Mutating a minibinder against a ModE-like protein

A helical protein surface poses an awkward chemical problem when charged, polar and hydrophobic groups lie side by side. A binder must cover the nonpolar patches while compensating the polar groups for the water it displaces. The site studied here, on the molybdate transport repressor ModE-like protein of Actinocrispum wychmicini, was such a mixture, and the binder was a 67-residue helical miniprotein. All structures and binding outcomes described here were computational estimates, and none was measured.

Target sequence: MVERRTKVSARHRHGENVSLRQLEYFVATASHRTITAAARKLGVSQSTLSQQLSELERIVGARLLVRHSGGVTLTEAGRVLAGRAQRVLTEVGHAVLATRAAAHRDPRS

Starting binder sequence: PLSPEARRSLRIAARHVREEGSRLSRRTIRSYRRLARLAARGEIDEQGFWQRFAPLLQAMIDDLAAN

Folding the sequences together gives this model.
């Protein structure tokens, strides 16, 4: 038990984490259907976006996107992540909104 | 019908419009009201809801930072 838990925990805790930026990049790419359009919306270079999407696929251990002449499409794993990533990003937004509202009610904070 | 998650997100936004409305722009409030009306009438599906809700949520965040 301890050895098995330690090995799994150590691998997941050694900096191999999905970032909110990567989820945001992925959701934008899924929505805009091309790397070029998503990069423009995000205000980043196409190469930066492509690199971050590849890194996300490496971290999750699955291909999420298929590139073709008409743009990109989602794999089945990509469809699962897109739905869950939307929930995560929405909850972050709700947390930020609630925090800013609270700070406005208490100007000394 | 919209998912529980979509309905919850809309309820949270409604609370902020009610409680922080003087700090939200007229454009943001109009966007909220339009989305709420579509949802109440059953005239928007899950994908359409999130396509409109994500930028609405960001607009609310930005409005409170500016005010």
């Amino acid at each position: 038990m301890v050895e098995r838990r330690t090995k799994v925990s150590a691998r997941h805790r050694h900096g191999e984490n999905v970032s909110l930026r990567q989820l945001e990049y992925f959701v934008a790419t899924a929505s805009h259907r091309t790397i070029t359009a998503a990069a423009r919306k995000l205000g980043v270079s196409q190469s930066t976006l492509s690199q971050q999407l590849s890194e996300l696929e490496r971290i999750v251990g699955a291909r999420l996107l298929v590139r073709h002449s008409g743009g990109v499409t989602l794999t089945e794993a990509g469809r699962v992540l897109a739905g869950r990533a939307q929930r995560v990003l929405t909850e972050v937004g709700h947390a930020v909104l609630a925090t800013r509202a609270a700070a406005h009610r208490d100007p000394r904070s | 019908p919209l998912s529980p998650e979509a309905r919850r997100s809309l309820r949270i936004a409604a609370r902020h419009v009610r409680e922080e409305g003087s700090r939200l722009s007229r454009r943001t409030i109009r966007s909220y009201r339009r989305l709420a009306r579509l949802a109440a009438r059953g005239e928007i599906d899950e994908q359409g809801f999130w396509q409109r809700f994500a930028p609405l949520l960001q607009a609310m965040i930005d409005d409170l930072a500016a005010n």

The binder met the target through its first and third helices. Every mutation was in the binder, and every residue below numbered 86 or higher belongs to the target. In each round a script mutated the working design, the best so far, and the variant replaced it only if predicted to bind better.

1. E5L, R8F, E20P and F53P together brought a large predicted loss, and the model could not place the variant reliably. Glu5 and Arg8 had formed salt bridges with the target's Arg87 and Glu91, Glu20 had rested on Ala101, and Phe53 on Thr90 and His94. Both the lost charges and the helix-breaking prolines were plausible causes.

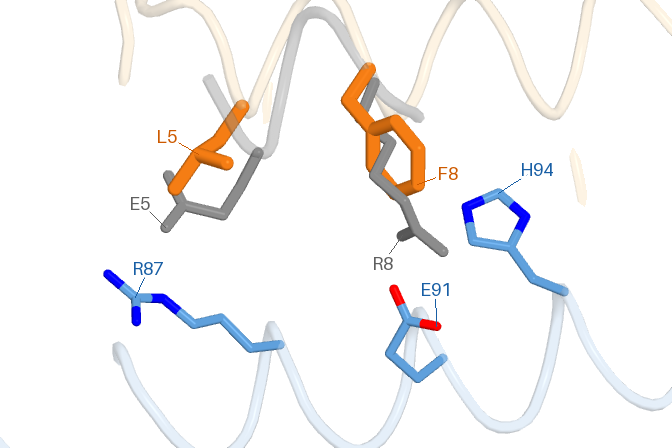
E5L and R8F near the target's Arg87, Glu91 and His94, with the variant laid onto the earlier pose, old side chains gray, new ones orange and target residues blue. The close-ups each come from a single predicted structure, whose polar contacts are dashed; a bond that most other predictions lack is treated as absent in the text.

2. R8L was predicted to bind worse, with no dependable binding geometry. Leucine could not replace the salt bridge from Arg8 to Glu91, which suggested that this target carboxylate needed a positive partner.

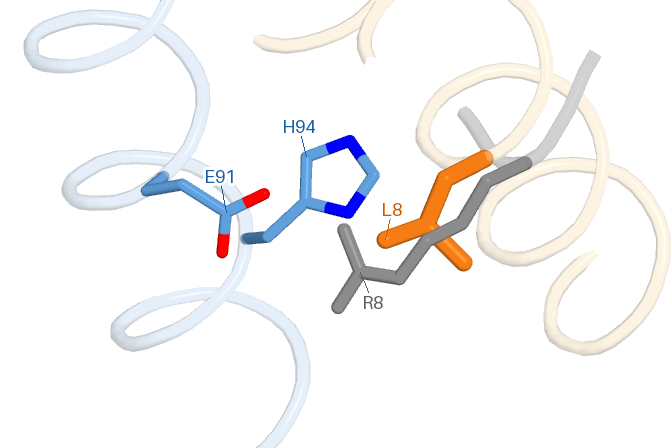
R8L beside the target's Glu91 and His94.

3. The combination of S9G, R23K, L57N and N67Q scored far below the working design and left its placement uncertain. Ser9 had hydrogen-bonded to His94 and Arg23 to His104, while Asn67 had only grazed His104. Leu57 had covered Thr90, Gly93 and His94, so a polar amide there may have been costly, though its effect was not isolated.

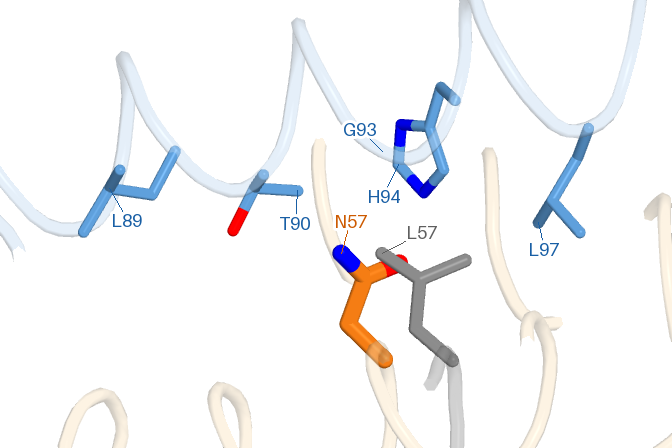
L57N among the target's Leu89, Thr90, Gly93, His94 and Leu97.

4. I12D made the binder much less likely to bind, by the model, and no trustworthy complex emerged. Ile12 had lain against His94. Aspartate probably removed that nonpolar cover and introduced a charge that was expensive to bury.

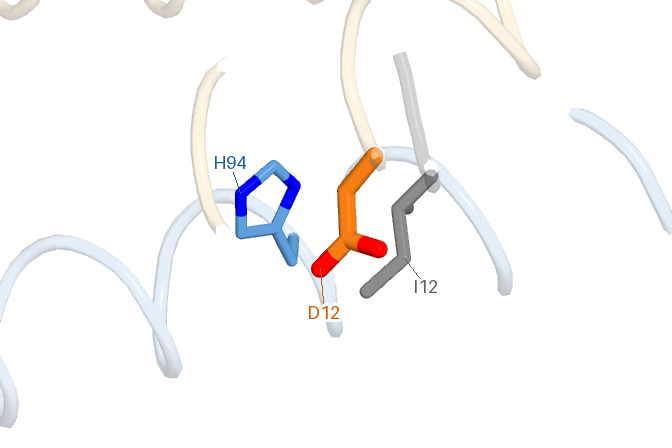
I12D next to the target's His94.

5. I61N was predicted to stabilize the complex and was carried forward. Ile61 had lain over Gly93, Val96 and Leu97, with a backbone hydrogen bond to Arg100. Asn61 kept all but the packing against Gly93, and added hydrogen bonds to Arg100 and to the backbone of Gly93 and Leu97. Glycine leaves a helix's main chain accessible, which probably suited a small amide able to donate and accept hydrogen bonds. Elsewhere, Arg23 lost its bond to His104.

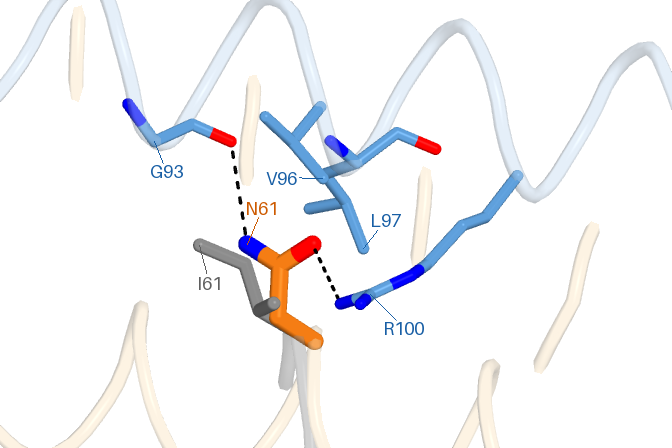
I61N with the target's Gly93, Val96, Leu97 and Arg100.

6. L64Y scored below the working design. Tyrosine kept the leucine's contacts with Leu97, Arg100 and Ala101 and also reached His104, to which Arg23 bonded again. However, Glu20 parted from Ala101 and Ala65 from Arg100, so the bulky ring may have gained its contact at its neighbors' expense.

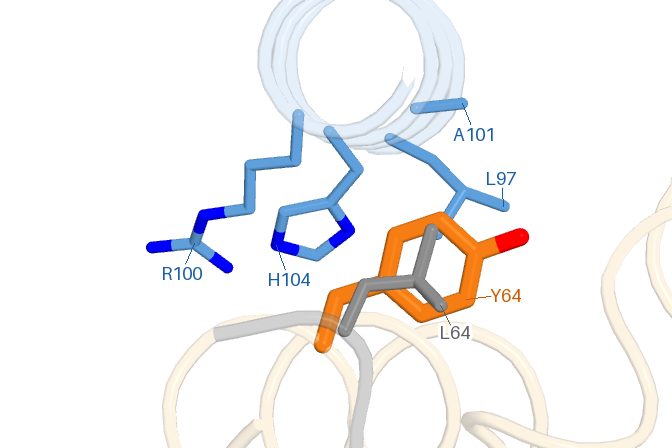
L64Y against the target's Leu97, Arg100, Ala101 and His104.

7. R8Y was predicted to bind far worse, and the model settled on no convincing arrangement. Tyrosine, although capable of hydrogen bonding, appeared to be no substitute for the arginine's charge opposite Glu91.

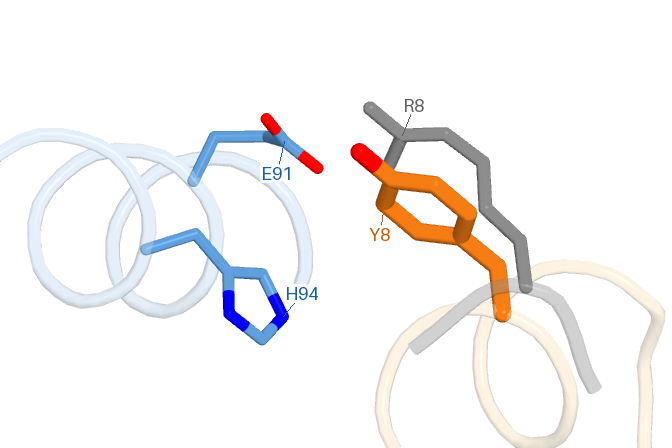
R8Y beside the target's Glu91 and His94.

8. E5Y gave a predicted gain and entered the working design. Glu5 had by then retained only a packing contact with Arg87. Tyr5 spread across Arg87, Thr90 and Glu91, hydrogen-bonding to Glu91 and the Arg87 backbone. A broad ring with a hydroxyl seemed well matched to these side chains, which combine nonpolar stems with polar ends.

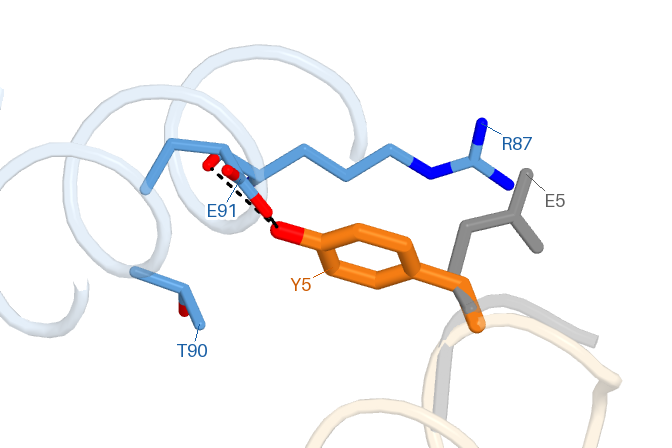
E5Y over the target's Arg87, Thr90 and Glu91.

9. M60I was predicted to destabilize the complex. Both side chains touched Leu97, but in the variant Glu20 lost Ala101, and Leu64 lost Arg100 and Ala101. The stiffer, beta-branched isoleucine may have altered how the helices sat on the target.

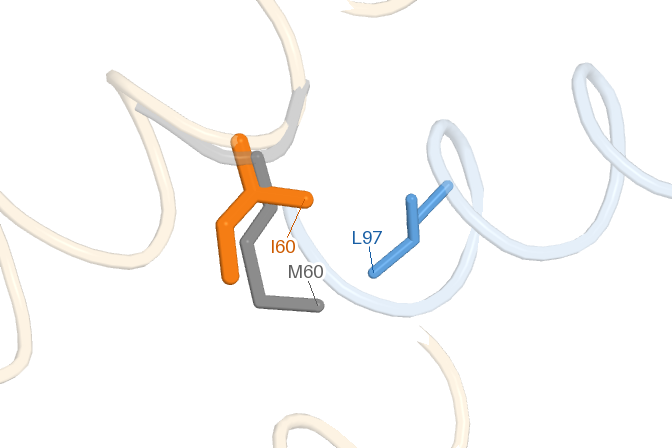
M60I at the target's Leu97.

10. L57E, D62E, L64Q and A65E were jointly predicted to bind much worse, leaving no credible pose. Asp62 and Ala65 had merely brushed Arg100, whereas Leu57 had covered Thr90, Gly93 and His94, and Leu64 had covered Leu97, Arg100 and Ala101. Making both leucines polar was the likelier cause.

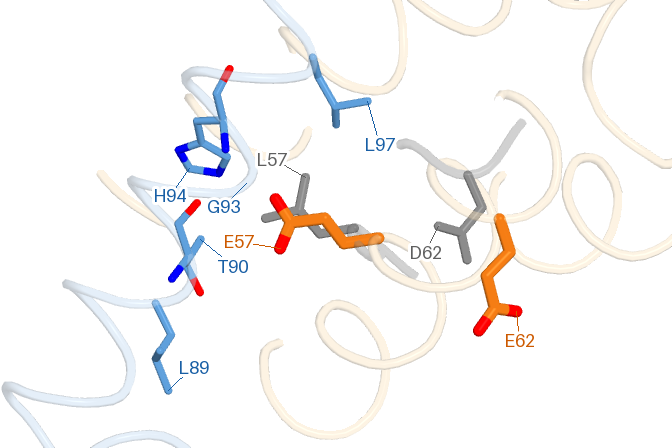
L57E and D62E with the target's Leu89, Thr90, Gly93, His94 and Leu97.

11. With R23I and L64M the binder was more likely to bind, by the model, and both mutations were kept. Ile23 rested against His104, as the arginine had. Met64 preserved the contacts with Leu97, Arg100 and Ala101 and added a backbone hydrogen bond to His104. Methionine's flexibility may have helped, but neither mutation was tested alone.

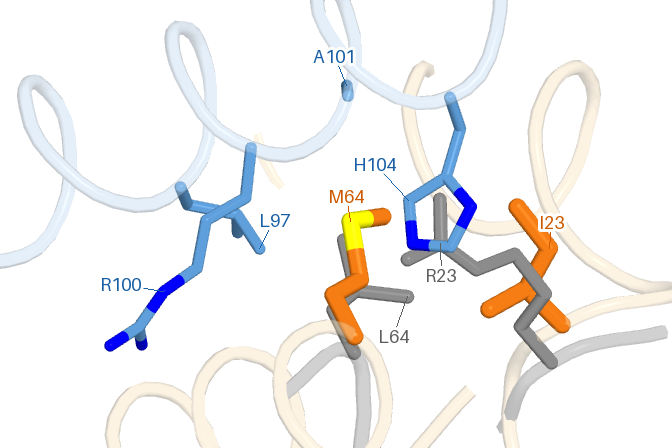
L64M and R23I near the target's Leu97, Arg100, Ala101 and His104.

12. I12V with N61D produced a large predicted loss. Val12 still touched His94, but Asp61 lost the asparagine's hydrogen bonds and only skimmed Val96, Leu97 and Arg100. A carboxylate cannot donate to backbone carbonyls, which offered an explanation, although the smaller valine may also have contributed.

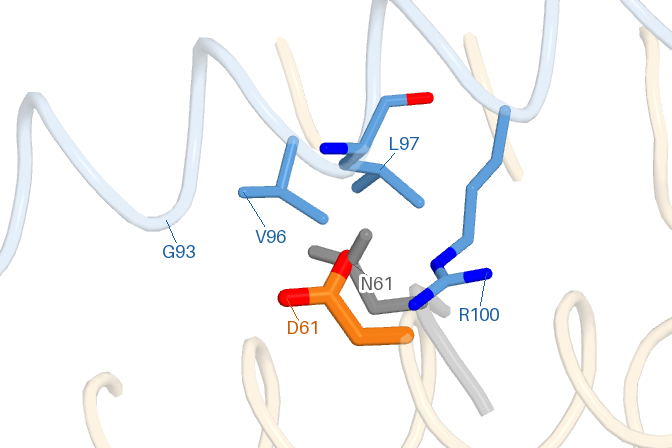
N61D with the target's Gly93, Val96, Leu97 and Arg100.

13. Y5L, S9T, E20I and D62G together scored far below the working design, and the binder's position became unreliable. Leucine lacked the hydroxyl of Tyr5, and isoleucine could not keep the salt bridge that Glu20 then made with Arg105. Threonine may have disturbed the Ser9 bond to His94, and glycine may have loosened the third helix. Their effects could not be separated.

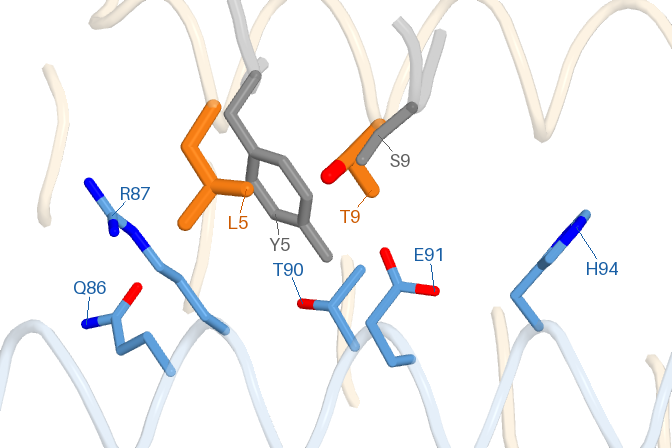
Y5L and S9T near the target's Gln86, Arg87, Thr90, Glu91 and His94.

14. L57F was predicted to destabilize the complex severely, with no well-defined pose. Leu57 had fitted over Gly93 between Thr90 and His94. Phenylalanine is also hydrophobic, so the ring's size or shape was the probable difficulty.

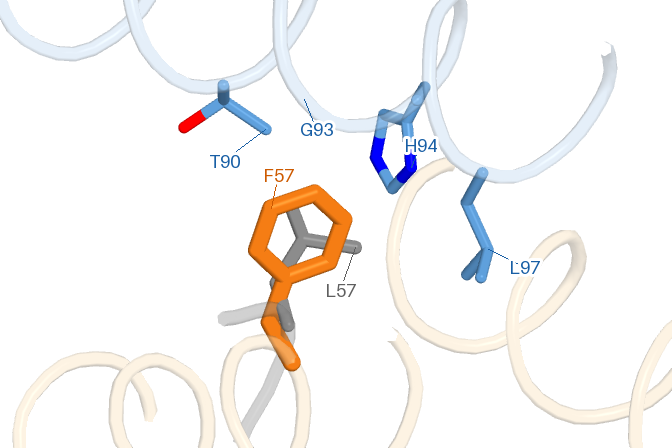
L57F among the target's Thr90, Gly93, His94 and Leu97.

15. S9H, I12L, W50N and N61L left the binder far less likely to bind, by the model, which found no secure placement for it. The set altered two partners of His94, removed the tryptophan lying on Gln86 and Thr90, and eliminated the amide of Asn61. Any of these could have mattered.

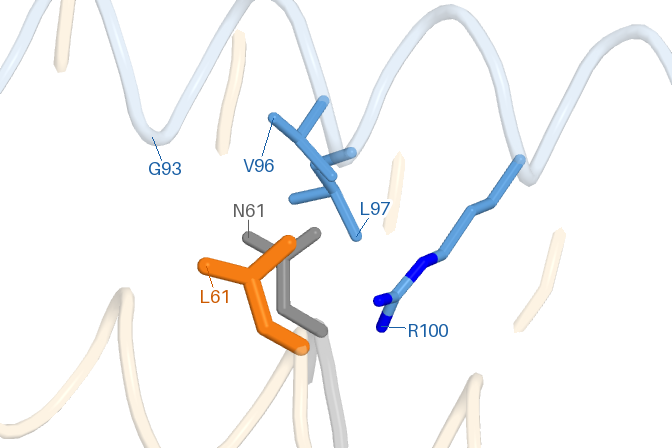
N61L with the target's Gly93, Val96, Leu97 and Arg100.

16. I23R, W50F, F53Y and Q58K together were predicted to bind better, and all were adopted. The restored Arg23 hydrogen-bonded to His104 as well as lying against it. Phe50 kept Gln86 but gave up Thr90, while Tyr53 added contact with Thr90 and a hydrogen bond to His94, which phenylalanine had only touched. Lys58, like the glutamine, made no lasting contact. The bonds from Ser9 to His94 and from the Met64 backbone to His104 disappeared. The exchange of histidine partners may have helped, but no single mutation could be credited.

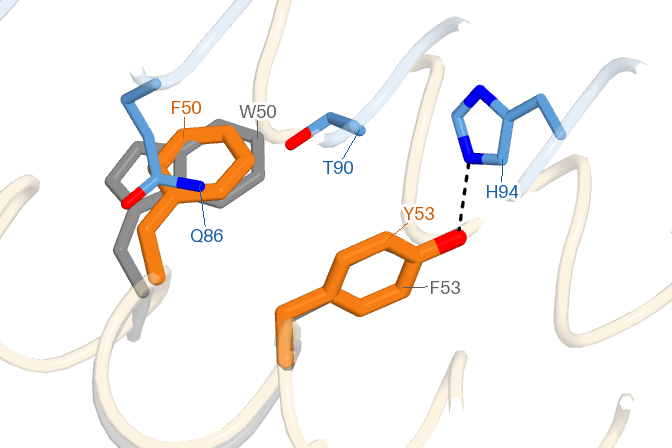
F53Y and W50F against the target's Gln86, Thr90 and His94.

17. Y5N with M64Q scored far below the working design. Asn5 touched only Arg87, losing the tyrosine's hydrogen bonds and wider coverage. Gln64 kept Arg100 and gained packing and a hydrogen bond at His104, but let go of Leu97 and Ala101. The new polar bond apparently did not repay the combined losses.

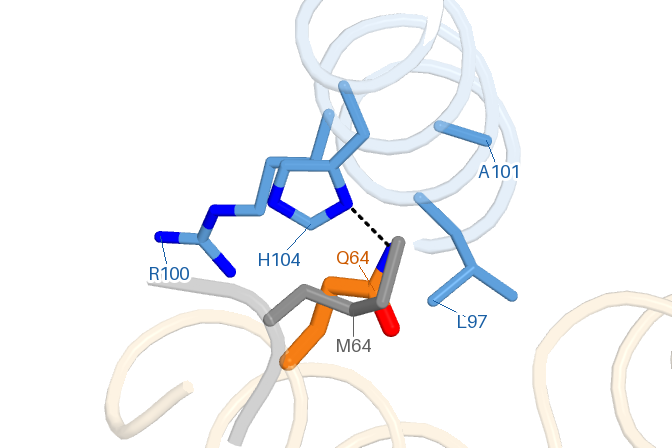
M64Q near the target's Leu97, Arg100, Ala101 and His104.

The best design was that of round 16, which differed from the start by E5Y, W50F, F53Y, Q58K, I61N and L64M. It was predicted to bind far better than the starting binder, and its interface was modelled with confidence.

Final binder sequence: PLSPYARRSLRIAARHVREEGSRLSRRTIRSYRRLARLAARGEIDEQGFFQRYAPLLKAMNDDMAAN

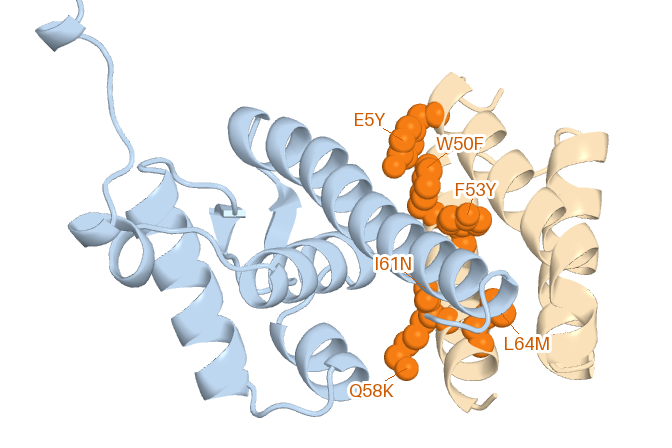
The final complex, with the target pale blue, the binder pale orange and side chains that differ from the start as orange spheres.

Overall, the predictions favored a snug nonpolar center with well-placed polar partners. Around the target's Glu91, they favored a positive charge at binder position 8 and a hydroxyl-bearing ring at 5. Along Thr90, His94 and Leu97, they favored aliphatic side chains, namely Ile12, Leu57 and Met60, and at 61 a neutral amide able to reach the target backbone. The preferences for Phe50 at Gln86, Tyr53 at His94, Arg23 at His104 and Met64 over Leu97 and Ala101 were less certain, because they came from combined mutations. The predictions argued against removing the charge at 8, placing an acid at 12, or using rings at 57 or 64 or isoleucine at 60. More tentatively, they disfavored aspartate at 61, polar residues at 57 and 64, and prolines within the helices.